# Side-chain swaps in a nanobody against an isochorismatase-like protein

The target is an isochorismatase-like domain-containing protein from the Terrabacteria group.

Target sequence: MPQPTEVSDFVKERLEQIRGELRLYPDLQPSATALVIIDMQNAFVAEGGIIEVPASRDIVPTINRMAEECRTLGIPVIWIRSHHPKGGSDWRHFFDHFVLPERREAAAAALSDDAPPSRFYPAMDIHEQDYIVIKNRYSCLIPGSSSLERLLRSLGRDTLMLAGTKTNICVESTARDAMMLDFRVFVLSDATAALTSEEHQASLNVLIQEFADIVVVDEVLDELRSNARDGDR

The site brings together a helix near the start of this chain, the loop that follows it, and a helix near the chain's end. Both helices carry acidic side chains.

Starting nanobody: EVQLLESGGGLVQPGGSLRLSCAASGRTSSYYRMAWFRQAPGKERELVSEIRFTGRTNYADSVKGRFTISRDNSKNTLYLQMNSLKPEDTAVYYCNADLSRRNPDLNYWGQGTLVTVSS

Here is the predicted structure of the unmutated complex.
Amino acid sequence: MPQPTEVSDFVKERLEQIRGELRLYPDLQPSATALVIIDMQNAFVAEGGIIEVPASRDIVPTINRMAEECRTLGIPVIWIRSHHPKGGSDWRHFFDHFVLPERREAAAAALSDDAPPSRFYPAMDIHEQDYIVIKNRYSCLIPGSSSLERLLRSLGRDTLMLAGTKTNICVESTARDAMMLDFRVFVLSDATAALTSEEHQASLNVLIQEFADIVVVDEVLDELRSNARDGDR
Amino acid sequence: EVQLLESGGGLVQPGGSLRLSCAASGRTSSYYRMAWFRQAPGKERELVSEIRFTGRTNYADSVKGRFTISRDNSKNTLYLQMNSLKPEDTAVYYCNADLSRRNPDLNYWGQGTLVTVSS
């Protein structure tokens, strides 16, 4: 059951008032762009996982297709893996306050070491040329969370396309920080998933206003292919 | 590569009706404005109707009450329902779509479809 890919009508009315258009970044260039795929690990994706996001299984084929298209276009594919060592020692605040005491050990174990829940979901089509980046917070981009910003700057990429889970948590946190670090941000609304359609759309409604373009994969692929053929600009 | 393809034009008697369609490649939901323009022989191209991404519409005075613009984002299609047609509605009708207010090169036109209203 697919989650909504468009923002709500009342948000469209607000965008009319704010700027009179939907797209912030109308000219998407392959040479400036990276695909960042967040948290497609067994803990979130596999049926029956302790922190399962059921809708995340629905986006697997779309993510795999987008990744393959990006590789063809010379766009870096970056897989983000959440990880917490030593029983969650690097984020005691979260585990102590946000996780029920009786679930704390299992939740920390699910995202630690090389445990099966911590591994990428087997159906994810990860290639040797892709990048793998580990994060220890919701956002990939706050200080100390991951090496993502350094990697993007080294690759000369100022434009991010975000996929994965959860739309309203790790994806949203990363999108917000990316915009505030002067990145151009696209959230792939048919390649992100949340626990519910309501939470998914609420996140899209917030992000489109001040943080990101909200687009579907086919729209951006059409643009990227067109601009790859015109790459002498 | 955006393409707009109009259809539904033809010959019709005064008082008749036609429905124009414009199939858009990509997603129509990203355009902030889509519109129908028309150009009669020897005349300048003029705006007929427009629809914003909010669903708000605007019409030229000469067509108000007779024409209705709409779009179906699921089919990536813009429509113009033309009722009570008059000989002065005879023109080539063009589909138009705007993606960016800041980059006028991101404005797209179809090839046009001919509407002839003749007794």
């Amino acid at each position: 059951m697919p989650q909504p890919t468009e923002v709500s009508d009342f948000v469209k009315e607000r965008l009319e008032q704010i700027r009179g258009e939907l797209r912030l970044y109308p000219d998407l260039q392959p040479s400036a762009t990276a695909l960042v795929i967040i948290d497609m690990q067994n803990a979130f994706v596999a049926e029956g996982g302790i922190i399962e996001v059921p809708a995340s299984r629905d986006i697997v084929p779309t993510i795999n297709r987008m990744a393959e298209e990006c590789r063809t276009l010379g766009i870096p594919v970056i897989w983000i893996r959440s990880h917490h060592p030593k029983g969650g020692s690097d984020w005691r605040h979260f585990f102590d306050h946000f996780v029920l005491p009786e679930r704390r050990e299992a939740a920390a174990a699910a995202l630690s070491d090389d445990a099966p829940p911590s591994r990428f979901y087997p159906a994810m089509d990860i290639h040797e040329q892709d990048y793998i980046v580990i994060k220890n917070r919701y956002s990939c981009l706050i200080p100390g969370s991951s090496s993502l910003e350094r990697l993007l700057r080294s690759l000369g990429r100022d434009t991010l396309m975000l996929a994965g889970t959860k739309t309203n948590i790790c994806v949203e946190s990363t999108a917000r920080d990316a915009m505030m670090l002067d990145f151009r941000v696209f959230v792939l609304s048919d390649a992100t998933a949340a626990l519910t359609s309501e939470e998914h759309q609420a996140s899209l409604n917030v992000l489109i206003q001040e943080f990101a373009d909200i687009v579907v994969v086919d729209e951006v692929l059409d643009e990227l292919r067109s601009n790859a053929r015109d790459g002498d600009r | 590569e955006v393409q707009l393809l109009e259809s539904g034009g033809g010959l019709v008697q005064p008082g008749g009706s036609l429905r124009l369609s414009c199939a858009a490649s990509g997603r129509t939901s990203s355009y902030y404005r889509m519109a129908w323009f028309r150009q009669a022989p020897g005349k300048e191209r003029e705006l007929v109707s427009e629809i914003r991404f909010t669903g708000r519409t605007n019409y030229a005075d000469s067509v108000k009450g007779r024409f209705t613009i709409s779009r179906d984002n699921s089919k990536n299609t813009l429509y113009l329902q033309m009722n009570s047609l008059k000989p002065e509605d005879t023109a080539v009708y063009y589909c138009n779509a705007d993606l960016s207010r800041r980059n006028p090169d991101l404005n797209y036109w179809g090839q046009g479809t001919l509407v002839t209203v003749s007794s």

Numbering is sequential along each chain and follows no antibody scheme. All structures and binding effects described here are computed predictions, not measurements.

At the start, the binder's CDR2 loop meets the early helix: R52 and R56 form salt bridges with target E16 and E13, while binder F53 lies across helix and loop. In CDR3, R101 and R102 engage target E21, and binder L99, S100 and L106 gather around target P26. CDR1 adds a hydrogen bond from S30 to target E219.

Each trial alters the parent, meaning the best design so far. Swaps carry forward only when they improve on it.

## Trial 1: S29->W and Y32->L

What happens when CDR1 gains a bulky ring at position 29 and gives one up at 32? Predicted binding is weaker. Binder S29 only grazes target E6 and L22, while binder Y32 rests against target E21. Neither replacement finds a lasting contact, so the large tryptophan surface goes unused. Binder R27 and Y31 pick up contacts, but the hydrogen bond from binder S30 to target E219 disappears.

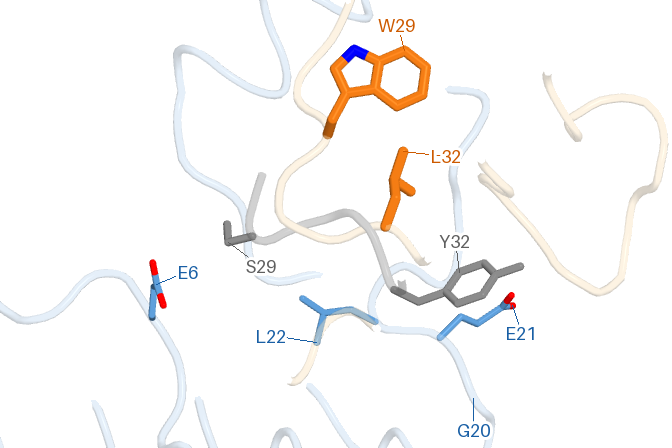
Y32->L and S29->W are shown with old side chains in gray, new ones in orange, and target E6, G20, E21 and L22 in blue. Here and below, any dashes link polar atoms that lie close in one sampled model; the text follows the consensus of the predictions, so the two can differ.

## Trial 2: Y32->F and R101->P

How does the design fare with one less hydroxyl in CDR1 and a proline in CDR3? Predicted binding is much weaker, and no reliable pose emerges. In the parent, both binder residues touch target E21, and R101 hydrogen-bonds to it through its own backbone. Proline lacks an amide hydrogen and restricts the backbone, which may disrupt that bond, though the swaps cannot be judged separately.

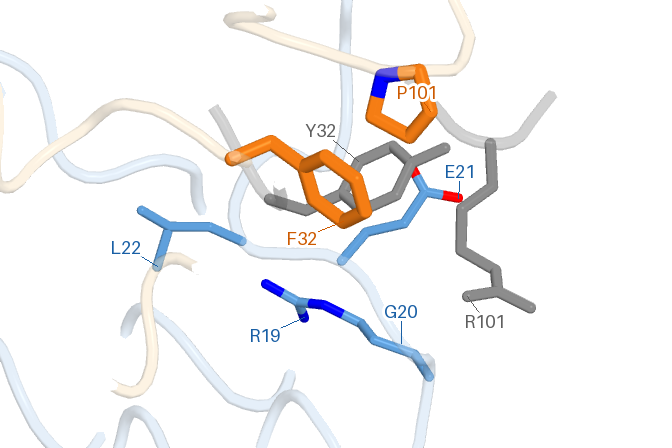
R101->P and Y32->F appear beside target R19, G20, E21 and L22.

## Trial 3: S29->I and R56->K

What follows from a branched hydrophobic residue in CDR1 and a different positive residue in CDR2? Predicted binding becomes stronger, making this the new parent. Binder K56 keeps the salt bridge to target E13, while binder I29 has no stable contact.

The pose shifts, however. Binder E1 and R27 now hydrogen-bond to the backbones of target S226 and P26, respectively, and binder T28 meets target E219. Binder S30, Y32 and F53 lose their respective contacts with target E219, E21 and G20. The benefit may come from this repositioning, with neither swap singled out.

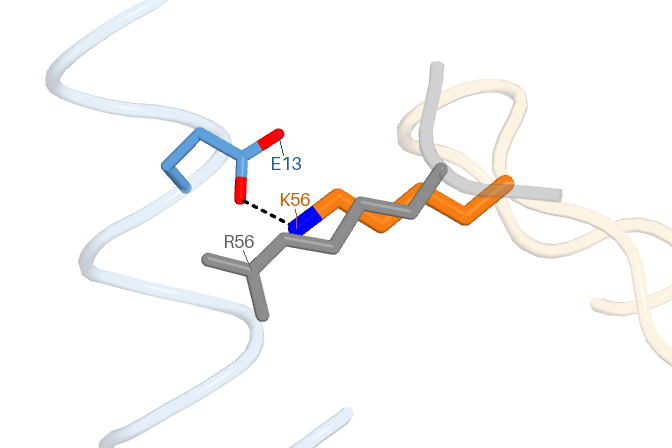
R56->K is shown with target E13.

## Trial 4: Y31->H and S100->T

What do a smaller CDR1 ring and an extra methyl group in CDR3 bring? They give stronger predicted binding, and both join I29 and K56 in the parent. Like the tyrosine, binder H31 touches target L22 and hydrogen-bonds to target E219, though it no longer meets target R23. Where S100 only brushes the target, T100 hydrogen-bonds to target E21 and rests on P26. Binder Y32 also gains that proline as a contact, while binder L106 loses it.

Threonine offers both a hydroxyl and a methyl, which plausibly suits a spot between a carboxylate and a proline ring, but either swap could contribute.

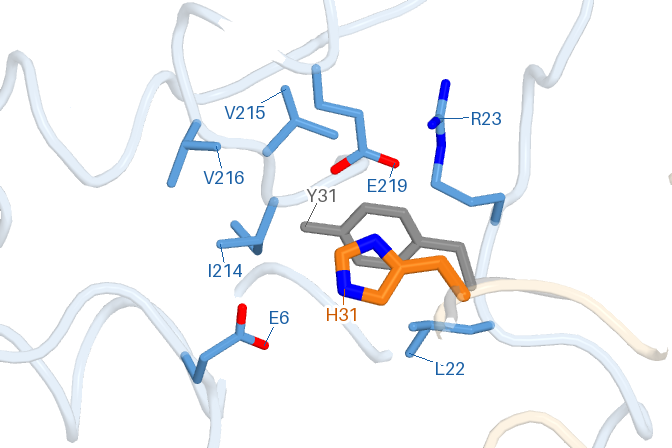
Y31->H is shown among target residues including L22, R23 and E219.

## Trial 5: R27->I and Y32->K

What if CDR1 loses a positive charge at 27 and acquires one at 32? Predicted binding is far weaker, with no dependable pose. In the parent, binder R27 hydrogen-bonds to the backbone of target P26 and touches E223. Binder Y32 lies against target R23 and P26, hydrogen-bonding to the arginine. Isoleucine's side chain cannot make hydrogen bonds, and lysine may be repelled by target R23.

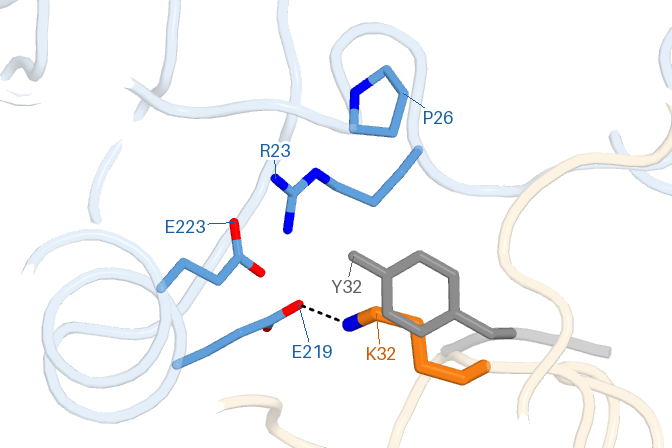
Y32->K appears with target R23, P26, E219 and E223.

## Trial 6: G26->P and F53->M

How do a stiffer CDR1 backbone and a flexible CDR2 side chain play out? The result is much weaker predicted binding, and the nanobody cannot be placed with confidence. The parent's G26 is peripheral, but its F53 spans target K12, L15, E16, E21 and L22. Methionine may cover that patch less well than a flat ring, and proline may distort CDR1.

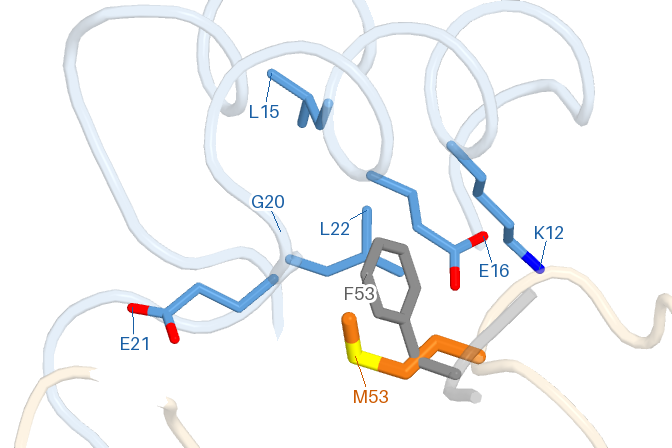
F53->M is shown against target K12, L15, E16, G20, E21 and L22.

## Trial 7: R27->Y and T100->N

What comes of an aromatic ring in CDR1 and an amide in CDR3? Binding is predicted to be weaker. Binder Y27 only skims target P26 and E223, losing arginine's hydrogen bond. Binder N100 gives up threonine's bond to target E21 and its packing against P26. New hydrogen bonds form elsewhere but apparently do not compensate, and binder Y32 loses its bond to target R23.

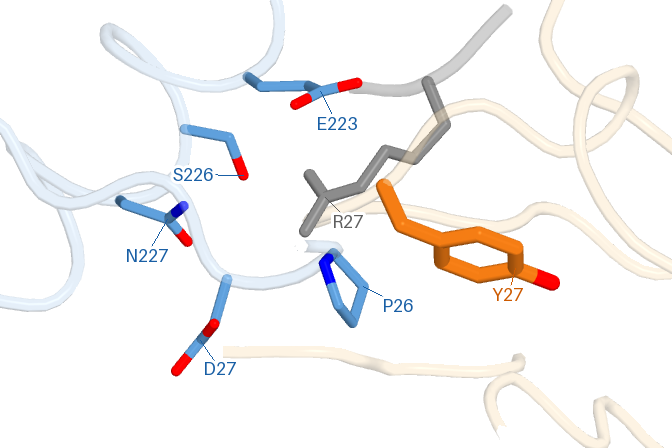
R27->Y appears near target P26, D27, E223, S226 and N227.

## Trial 8: T28->S and Y32->W

What is the effect of trimming one CDR1 side chain and enlarging another? Predicted binding turns much weaker, leaving no trustworthy pose. Serine lacks the methyl that may help binder T28 pack against target E219. Tryptophan lacks tyrosine's hydroxyl and may be too broad for the space beside target R23 and P26.

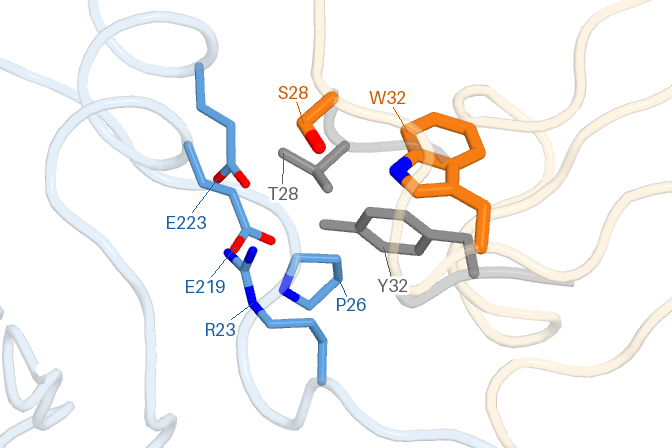
Y32->W and T28->S are shown with target R23, P26, E219 and E223.

## Trial 9: Y32->R and T54->I

How does the interface respond to arginine in CDR1 and isoleucine in CDR2? Far weaker binding is predicted, and the pose is uncertain. The parent's T54 touches target E13 and hydrogen-bonds to E16, so isoleucine would put a purely nonpolar group against two acids. Binder R32 would replace a hydrogen-bonding ring with a like charge beside target R23. Either mismatch could matter.

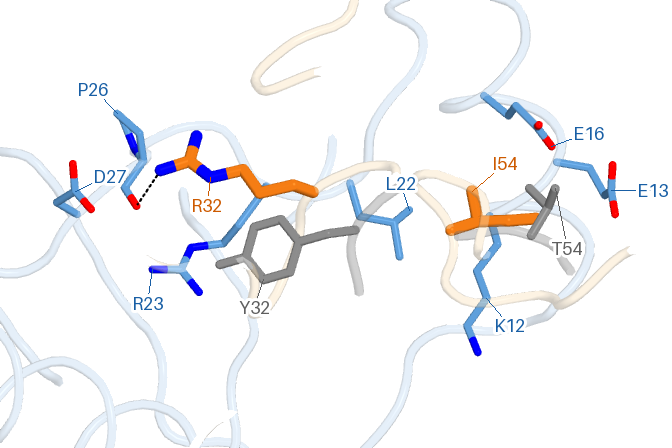
T54->I and Y32->R appear with target residues including E13, E16, R23 and P26.

## Trial 10: R52->T and T54->P

What happens when CDR2 takes a short polar residue and a proline? Predicted binding is weaker than the parent's. Binder T52 still hydrogen-bonds to target E16, but lacks arginine's salt bridge and its reach to the backbone of target G20. Binder P54 touches target K12 and E16 without threonine's hydrogen bond. This acidic helix seems to favor the fuller set of polar contacts.

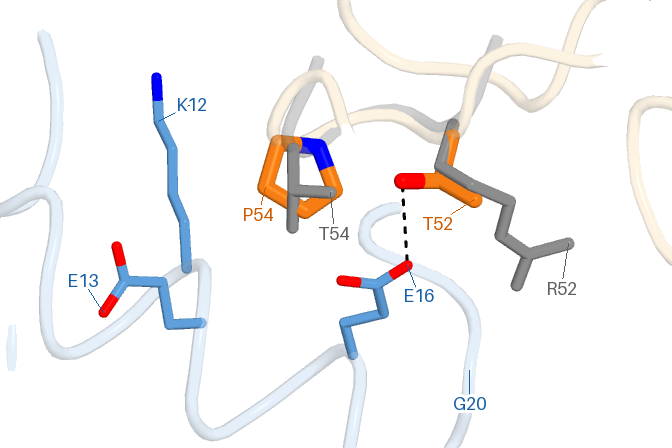
T54->P and R52->T are shown beside target K12, E13, E16 and G20.

## Trial 11: R27->P and R52->I

What if arginines in CDR1 and CDR2 both become nonpolar? Predicted binding is much weaker, and no convincing pose remains. Each parent arginine hydrogen-bonds to the target backbone, at P26 and G20 respectively, and binder R52 also pairs with target E16. Neither new side chain can do this, so two separate anchors are probably lost together.

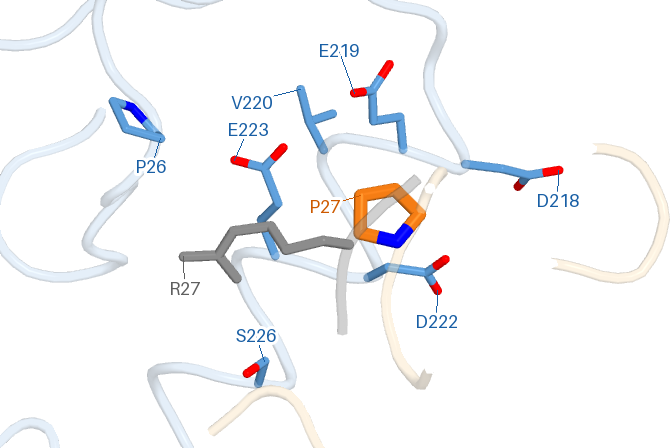
R27->P, with the variant laid onto the parent's pose, is shown near target residues including P26, E219 and E223.

## Trial 12: I29->L and H31->Y

How does CDR1 fare with an isomer at 29 and tyrosine restored at 31? Predicted binding comes out far weaker. Neither residue at binder position 29 holds a steady contact. Binder Y31 keeps histidine's contacts with target L22 and E219 and adds target R23. The contacts do not explain this large drop.

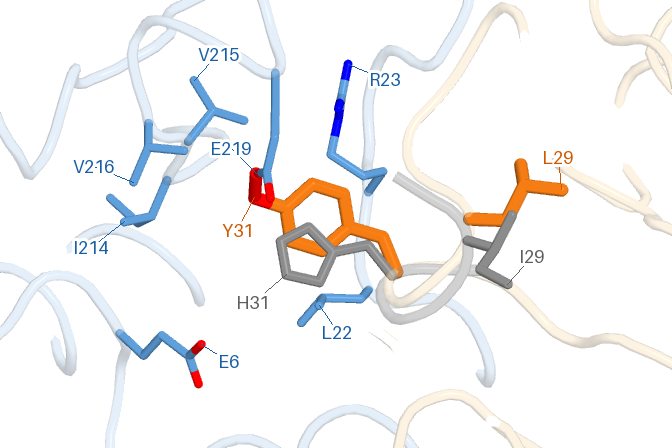
H31->Y and I29->L appear with target residues including L22, R23 and E219.

## Trial 13: G26->V and L99->K

What results from valine in CDR1 and lysine in CDR3? The pair makes predicted binding much weaker, with no credible pose. The parent's L99 rests on target P26, a nonpolar match that a charged lysine may spoil. Binder G26 scarcely reaches the late helix, but its backbone freedom could matter to the shape of CDR1.

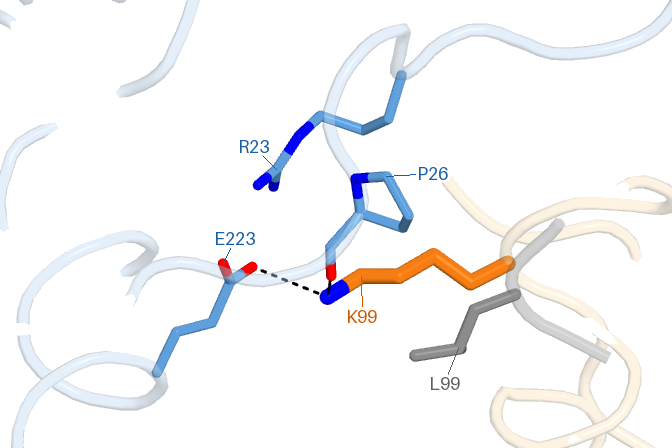
L99->K is shown with target R23, P26 and E223.

## Trial 14: Y32->F and T100->S

What does removing a CDR1 hydroxyl and a CDR3 methyl do? It leaves predicted binding far weaker. Binder F32 still touches target R23, but loses the hydrogen bond to it and the contact with target P26. Binder S100 only grazes target E21 and P26, and binder L99 also leaves that proline. Serine retains a hydroxyl yet lacks the bond to target E21, suggesting that threonine's methyl helps position that group.

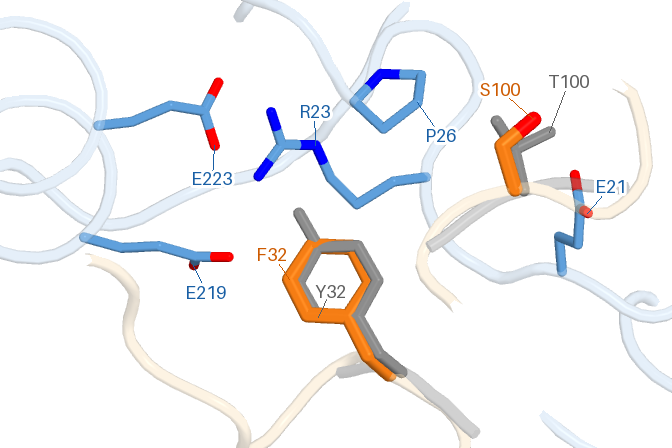
Y32->F and T100->S appear beside target E21, R23, P26, E219 and E223.

## Trial 15: G26->P and R101->Y

Where do proline in CDR1 and tyrosine in CDR3 lead? They lead to weaker predicted binding. Binder Y101 keeps the backbone hydrogen bond to target E21 and adds a bond to the backbone of target R19, but cannot form arginine's salt bridge with E21. The new proline stays peripheral, while binder E1 loses its bond to target S226. Either loss could contribute.

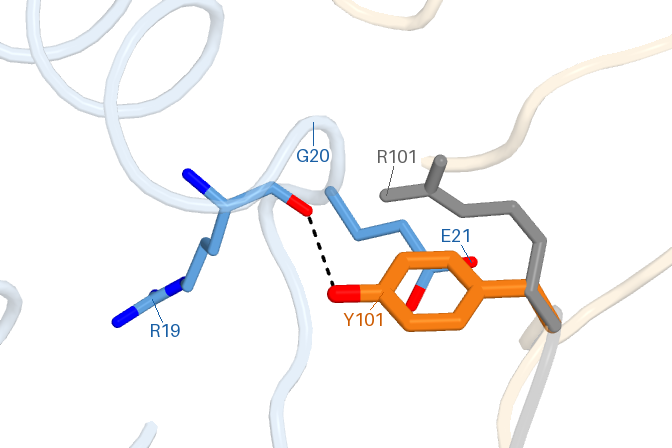
R101->Y is shown next to target R19, G20 and E21.

## Trial 16: H31->F and T100->S

What about a nonpolar ring in CDR1 together with serine in CDR3? Weaker binding is predicted. Binder F31 touches more of the target, adding R23 and V215, but cannot hydrogen-bond to target E219. Binder S100 again lacks the bond to target E21, and binder L99 again leaves target P26. Wider packing apparently does not make up for these losses.

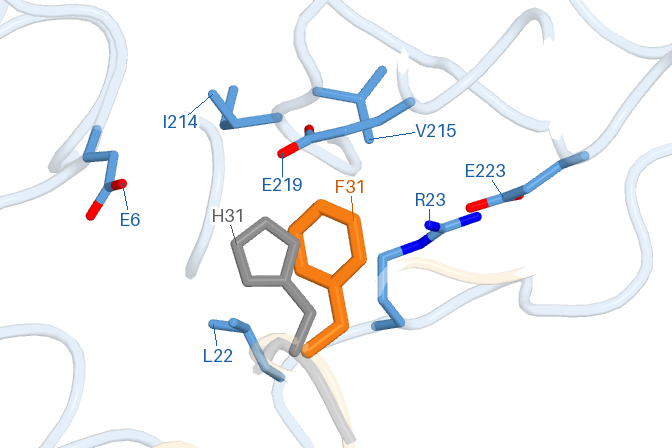
H31->F appears among target residues including L22, R23, V215 and E219.

## Trial 17: Y32->L and F53->W

What happens when CDR1 gives up a ring and CDR2 gets a larger one? Predicted binding is much weaker, without a reliable pose. Leucine cannot reproduce the hydrogen bond from binder Y32 to target R23, and tryptophan may crowd the patch around target L15 and L22. Their separate effects are unknown.

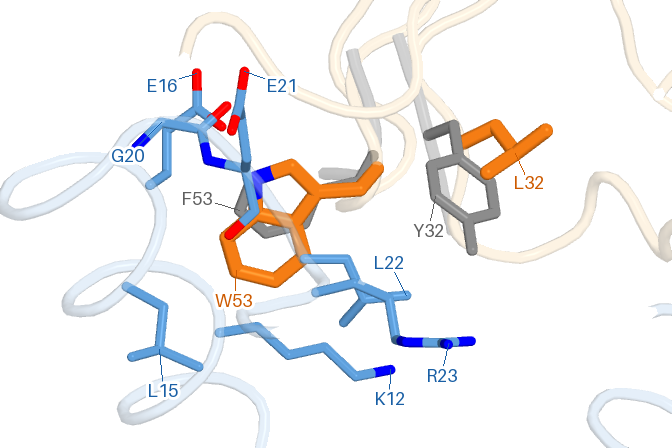
F53->W and Y32->L are shown with target residues including L15, E16, L22 and R23.

## The final design

The best design overall comes from trial 4 and carries S29->I, Y31->H, R56->K and S100->T. Its predicted binding is much stronger than that of the starting nanobody, and its interface is modelled with moderate confidence.

Final sequence: EVQLLESGGGLVQPGGSLRLSCAASGRTISHYRMAWFRQAPGKERELVSEIRFTGKTNYADSVKGRFTISRDNSKNTLYLQMNSLKPEDTAVYYCNADLTRRNPDLNYWGQGTLVTVSS

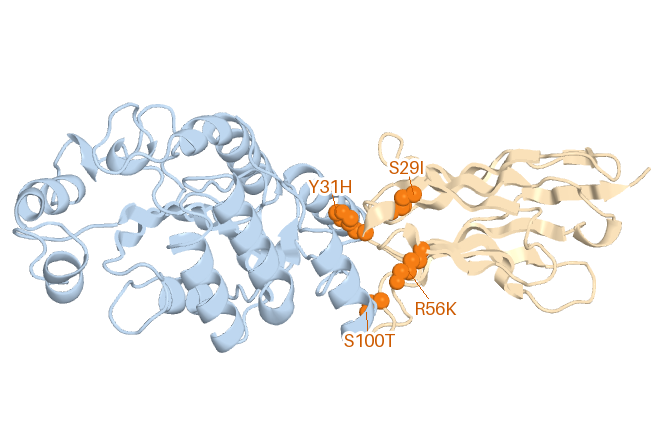
The whole final complex shows the target in pale blue and the binder in pale orange, with side chains that differ from the start as orange spheres.

## What this target wants from a binder

At the target's early helix, the predictions favor a long positive side chain and a small hydroxyl, binder R52 and T54, facing target E16. Between them, binder F53 lays a medium-sized aromatic ring across target L15 and L22.

Along the target loop, they favor surrounding E21 with the hydroxyl of binder T100 and the positive charges of binder R101 and R102. Target P26 takes nonpolar contact from binder Y32, L99 and T100, with the tyrosine also hydrogen-bonding to target R23. Toward the late helix, binder H31 offers a compact polar ring to target E219, and the long binder R27 spans target E223 and the backbone of P26.

The predictions disfavor trading these hydrogen bonds and salt bridges for bulk. Every variant that replaces binder Y32, F53 or G26, or adds a proline to a binding loop, has weaker predicted binding. Because all swaps come in pairs, these preferences are inferences, and even conservative changes that preserve the contacts deserve caution.